# Fitting a minibinder to a JAB domain-containing protein

The site on this JAB domain-containing protein posed a problem of mixed chemistry. Its helices and loops set prolines, leucines and aromatic rings among hydroxyl groups and charges, so a binder had to cover greasy surface without stranding polar groups away from water.

Target sequence: MPASHETRQEIWLCASCKKQISEHLTSGLPYETCGVLQGRADMDGLWIDNFIPIRNAAPDPLHHFSLHPEDWTKACLRGDSLIGLFHSHPHSPPLPSSEDLRQLPLFAGMLGVYLIGSPDGDDGEIELNGYRIRQGSDGGYTLQPAVIRHG

Starting 67-residue minibinder: SMAESFMRILRSLGDQVLLFFESEDKRKRGEAVIQEFEKKYAGDHTTDEILQIIADLYAELVAIRNE

A model of the two together, with the target as the first chain:
Amino acid sequence: MPASHETRQEIWLCASCKKQISEHLTSGLPYETCGVLQGRADMDGLWIDNFIPIRNAAPDPLHHFSLHPEDWTKACLRGDSLIGLFHSHPHSPPLPSSEDLRQLPLFAGMLGVYLIGSPDGDDGEIELNGYRIRQGSDGGYTLQPAVIRHG
Amino acid sequence: SMAESFMRILRSLGDQVLLFFESEDKRKRGEAVIQEFEKKYAGDHTTDEILQIIADLYAELVAIRNE
């Protein structure tokens, strides 16, 4: 039986990054917030070690996000440490919506990990889900659920 | 290359703005602006030039959106 030589890569999120994501999400309510993730990939997983908040430039930020062009361009030009995207669902669970999946090709070729967060209670706590950005057999992009490990 | 990375950024940002256009006429005009920028700014640029080109593209697309 052939064994898979590609292990399911886990997402490793440093504590300071989770704190920054939580603060950014909470301070932006009720608007959707977004940001980018920096780190590295190796044989053990995707390691997120920095979070850069990005201004939400959507015309209706209560219901949509769009990466502010200057903030996004600066992040892309900082080199190959850019590995992922974050955005929030202020009033729904942190699960990919059909809209999220429709927008995915706009940045999927540049990124490997996607985090979605939602408020969880009233005290600044968040529910945070992680996804690997994968290209399927039909060439389209999908979000594959992955476990977030905290280190 | 930096030039190839810049073209991908420019196209991605343009398409993200077009997503919020309300009409097919505005989308067609916005697409034409993106294509003109791709043609005009093909080649090598400094980081500061890239940021200015992106700002100019964004301003043009937002102007169309707000009509």

All structures, and all verdicts on whether a swap helped or hurt binding, were computed rather than measured. Each candidate was made from the best design so far, the incumbent, and compared with it.

## Against the target helix bearing Thr73

Under Leu51Gly, in binder helix 3, the interface was predicted to become much weaker. Leu51 had rested against the target's Thr73 and Lys74, whereas the glycine candidate could not be placed reliably. Glycine removes the side chain and loosens helices, and either effect could have mattered.

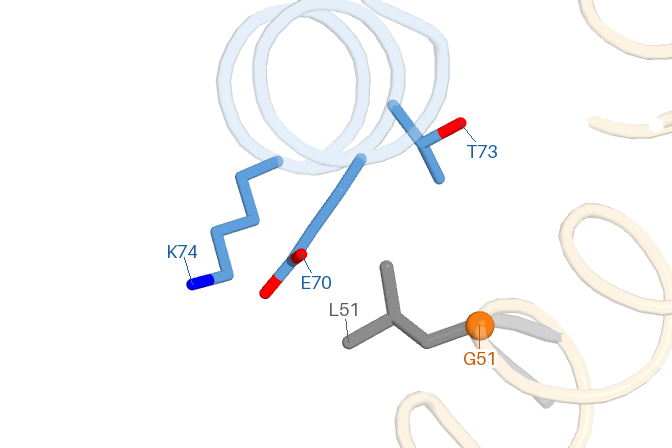
Leu51Gly is shown near target Glu70, Thr73 and Lys74, with the old side chain gray, the new one orange and target residues blue. Here and below, any dashes link polar atoms that lie close in one sampled model; the text follows the consensus of the predictions, so the two can differ.

Leu51Lys in the binder was expected to lower affinity. Again no trustworthy bound arrangement emerged, though a positive charge would plausibly sit poorly where leucine had met the target's Lys74.

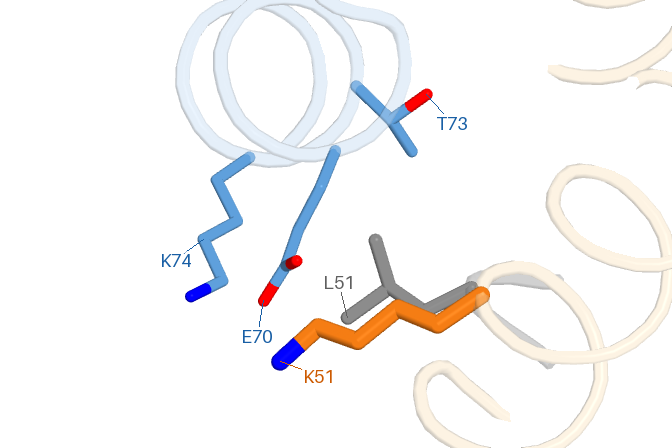
Leu51Lys is shown beside target Glu70, Thr73 and Lys74.

For the Ile9Thr candidate, altered in helix 1, predicted binding deteriorated. Ile9 had touched target Thr73, Cys76 and Leu77. Threonine kept the first two, and binder Ile54 gained contact with Thr73. The likely cost was bringing a hydroxyl into a largely nonpolar patch.

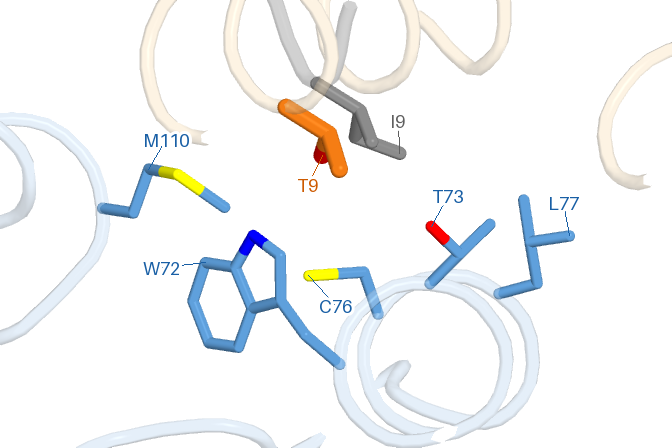
Ile9Thr is shown with target Thr73, Cys76, Leu77 and their neighbors.

Under Leu51Trp, the modelled interface became far weaker. Leucine's fit against target Thr73 and Lys74 gave way to an uncertain placement of the binder. The bulky indole may simply have lacked room.

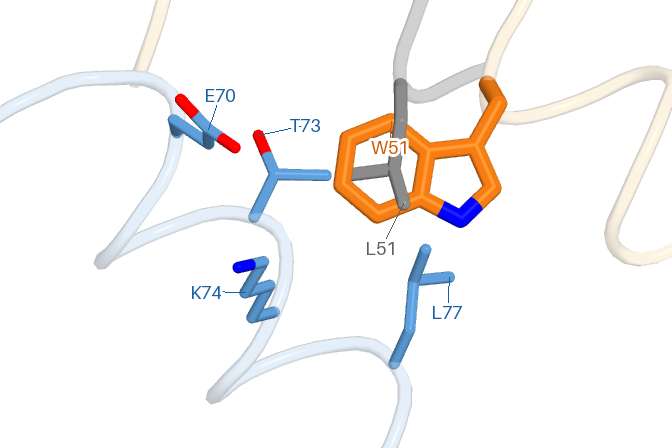
Leu51Trp is shown near target Glu70, Thr73, Lys74 and Leu77.

Leu13Phe in binder helix 1 was expected to reduce affinity. Leucine had reached both Pro69 and Trp72 of the target, but phenylalanine met only Pro69, suggesting that the larger, rigid ring fitted this space less well. The starting design remained the incumbent.

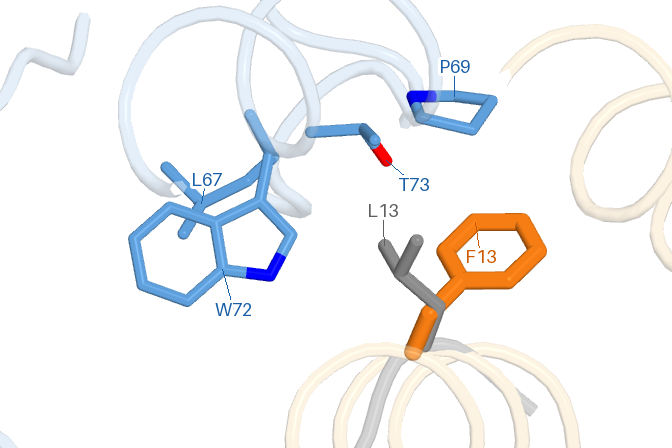
Leu13Phe is shown among target Leu67, Pro69, Trp72 and Thr73.

## The Gln103 helix and the Pro59 loop of the target

For the Leu19Phe candidate, computed binding improved greatly. In helix 1, Leu19 had touched only the target's Gln103, while phenylalanine spread across Glu99, Arg102, Gln103 and Leu106. Binder Ile54 also picked up target Thr73. Long polar side chains have hydrocarbon stems, and these probably joined Leu106 in making a bed for the ring. This candidate became the incumbent.

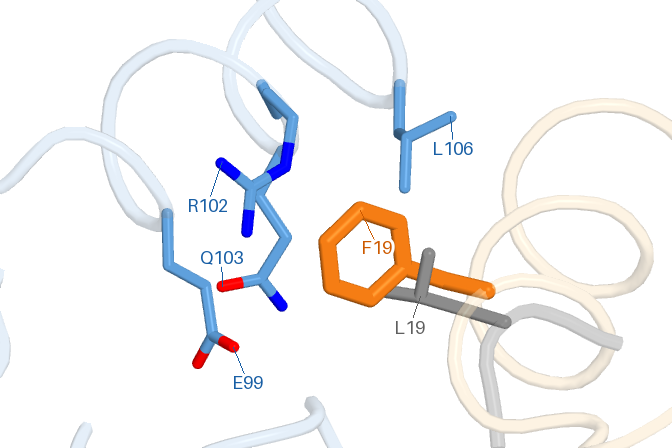
Leu19Phe is shown against target Glu99, Arg102, Gln103 and Leu106.

Under Phe20Met in helix 1 and Arg65Glu in helix 3, the interface was predicted to weaken sharply. Phe20 had lain against target Pro59, His64 and Ser66, of which methionine retained only His64. Glu65 merely grazed Pro59, where arginine had rested, and binder Leu13 lost target Trp72. A looser hold on the loop seemed likely, but the blame could not be divided between the swaps.

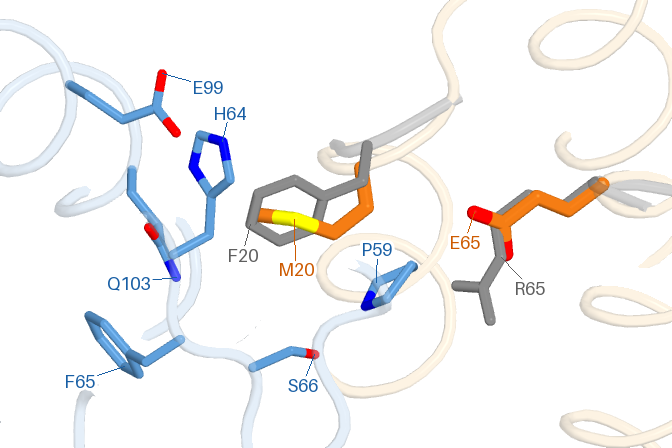
Phe20Met and Arg65Glu are shown with target residues including Pro59, His64 and Ser66.

Phe19His in the binder was expected to lower affinity. Histidine formed a hydrogen bond to target Glu99 and still touched Gln103 and Leu106, but gave up Arg102. The new bond apparently did not repay the loss of a broader, greasier ring, so Phe19 stayed.

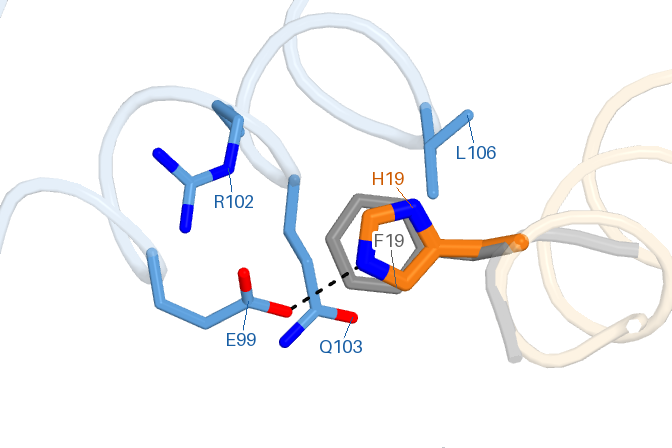
Phe19His is shown beside target Glu99, Arg102, Gln103 and Leu106.

## Around the target's Pro69 and Thr73

For the candidate combining Ile9Val and Leu13Tyr, predicted binding deteriorated. Val9 touched target Thr73 and Cys76, where this incumbent's isoleucine met only Cys76, and Tyr13 kept leucine's partners, Pro69 and Trp72. These contacts did not explain the decline, although the earlier phenylalanine cast suspicion on a ring at binder position 13.

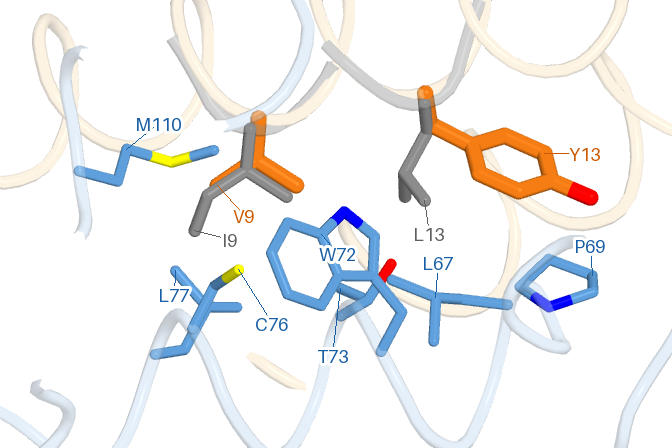
Ile9Val and Leu13Tyr are shown with target residues including Pro69, Trp72, Thr73 and Cys76.

Under Leu51Asp, the computed interface became much weaker. Aspartate made no lasting contact in place of leucine's with target Thr73 and Lys74, and binder Leu13 lost target Trp72. Even a charge opposite to that of Lys74 was no substitute, which suggested that this position relied on a medium-sized hydrophobic shape.

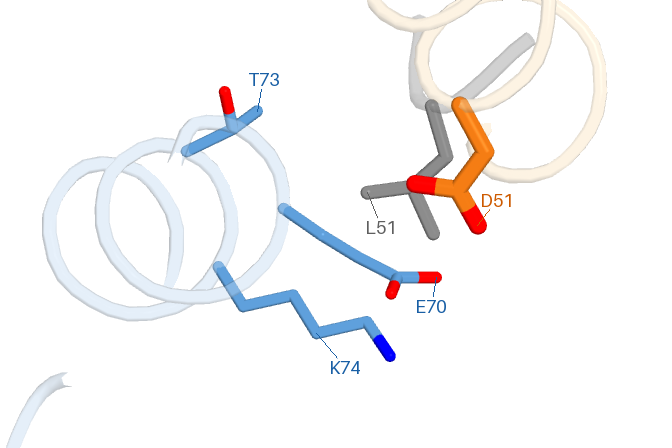
Leu51Asp is shown near target Glu70, Thr73 and Lys74.

Tyr58Leu in binder helix 3 was expected to cut affinity severely. Leucine still touched target Pro69, as tyrosine had, but binder Ile54 lost Pro69 and binder Arg65 lost Pro59. The tyrosine may therefore have helped seat this whole stretch of helix.

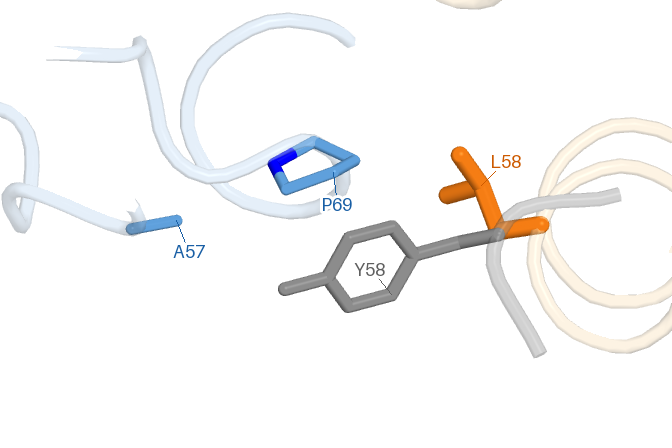
Tyr58Leu is shown with target Ala57 and Pro69.

For the Phe20Ile and Tyr58Trp candidate, modelled binding fell steeply. Ile20 kept target Pro59 but surrendered His64 and Ser66, while Trp58 kept Pro69 and added Ala57. Reduced coverage of the loop echoed the methionine candidate, though the oversized tryptophan could also have contributed. The incumbent still carried Leu19Phe alone.

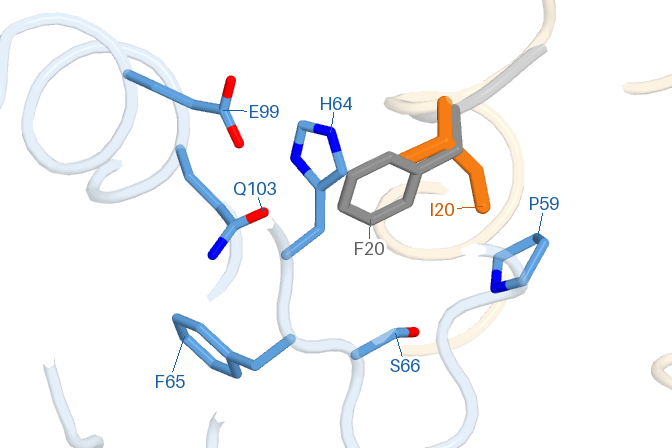
Phe20Ile is shown with target Pro59, His64, Ser66 and nearby residues.

## Helix 1 along the target's Trp72 and Leu106

Under Ser12Asn, the interface was predicted to become stronger. Serine had made a hydrogen bond to the backbone of target Leu106. Asparagine preserved it, added another to Trp72, and nestled against Trp72 and Met110, so its longer amide seemed to bridge two target helices.

Meanwhile, binder Gln16 left target Leu106 for Leu67, touching that residue and hydrogen bonding to its backbone, and binder Ile54 lost target Thr73. Asn12 joined Phe19 in the new incumbent.

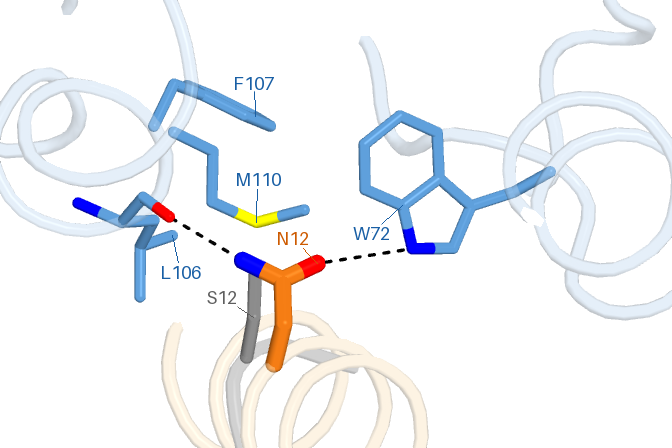
Ser12Asn is shown among target Trp72, Leu106, Phe107 and Met110.

Gln16Val in the binder was expected to lower affinity greatly. Glutamine had bonded to the backbone of target Leu67 and lain against Leu67 and Phe107. Valine touched only Leu106, and binder Asn12 no longer pressed against target Trp72. The short, nonpolar side chain probably lacked both the reach and the hydrogen bonding that suited this spot.

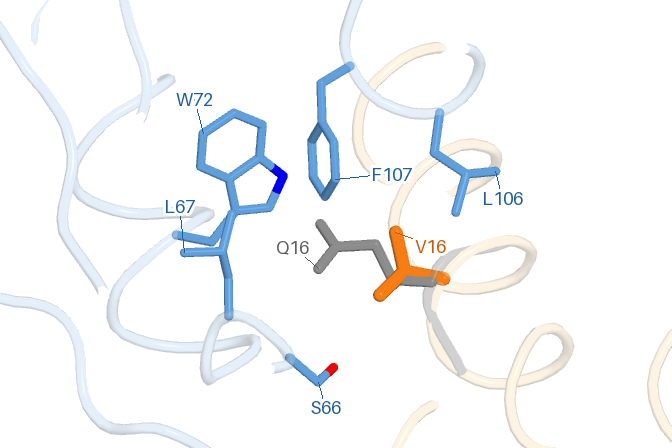
Gln16Val is shown near target Ser66, Leu67, Trp72, Leu106 and Phe107.

For the candidate pairing Leu13Phe with Gln16Lys, predicted binding deteriorated badly. Leu13 had met target Pro69, and Gln16 had engaged Leu67 and Phe107, but no dependable model showed their replacements' contacts. Phenylalanine had already been unfavorable alone, and lysine may have added the cost of burying a charge.

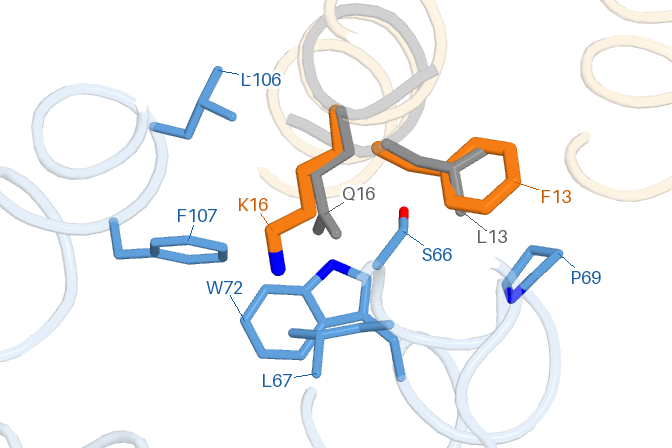
Leu13Phe and Gln16Lys are shown laid onto the earlier design's pose, near target Leu67, Pro69, Trp72 and Phe107.

Under Ile9Val and Leu13Val together, the modelled interface became stronger. Val9 kept target Thr73 and Cys76 but released Leu77, Val13 maintained contact with Pro69, and binder Gln16 gained a hydrogen bond to target Ser66. Smaller hydrophobic side chains may have let helix 1 settle more comfortably, although neither swap could be credited alone. Both were kept.

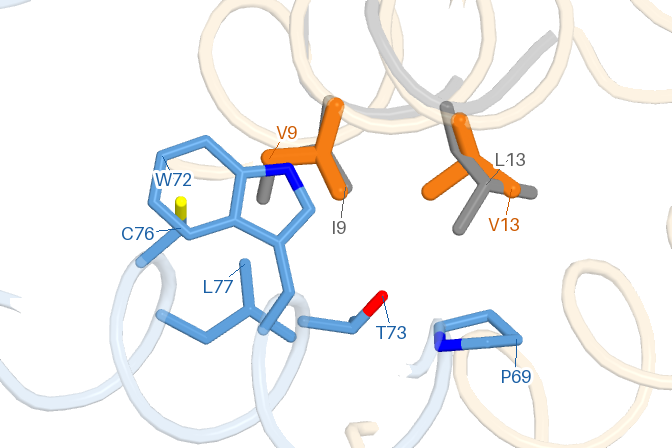
Ile9Val and Leu13Val are shown with target Pro69, Trp72, Thr73, Cys76 and Leu77.

## The interface as a whole

That candidate was the best overall. It carried Ile9Val, Ser12Asn, Leu13Val and Leu19Phe, and was predicted to bind far better than the starting design.

Final sequence: SMAESFMRVLRNVGDQVLFFFESEDKRKRGEAVIQEFEKKYAGDHTTDEILQIIADLYAELVAIRNE

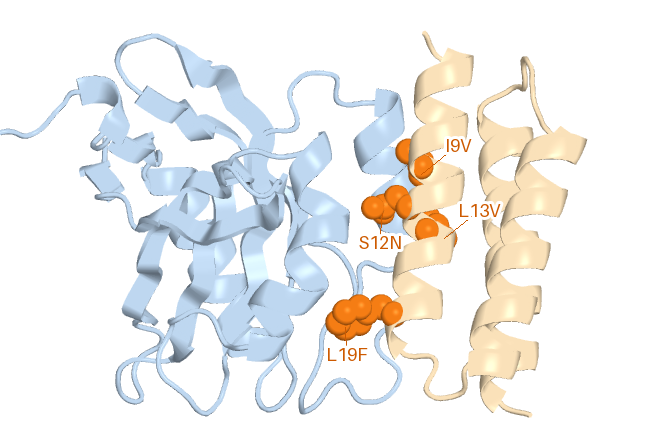
The final complex is shown with the target pale blue, the binder pale orange and the side chains that differ from the start as orange spheres.

On binder helix 1, the predictions favored compact hydrophobic residues at positions 9 and 13, best as a pair of valines, and amides at 12 and 16 that could hydrogen bond to the target's Trp72, Ser66 and backbone. They favored phenylalanine at 19, covering the target from Glu99 to Leu106. Phenylalanine also appeared preferable at 20, against the Pro59 loop, though that position was only changed in double swaps.

On binder helix 3, they favored Leu51 against target Thr73 and Lys74, and Tyr58 against Pro69. Binder Ile50, Ile54 and Arg65 completed that face but were never tested individually.

The predictions argued against threonine at binder position 9, aromatic rings at 13, losing the amide at 16, histidine at 19, leucine at 58, and glycine, charge or great bulk at 51. Overall, they favored nonpolar side chains sized to each patch, with neutral polar groups where the target offered hydrogen-bonding partners.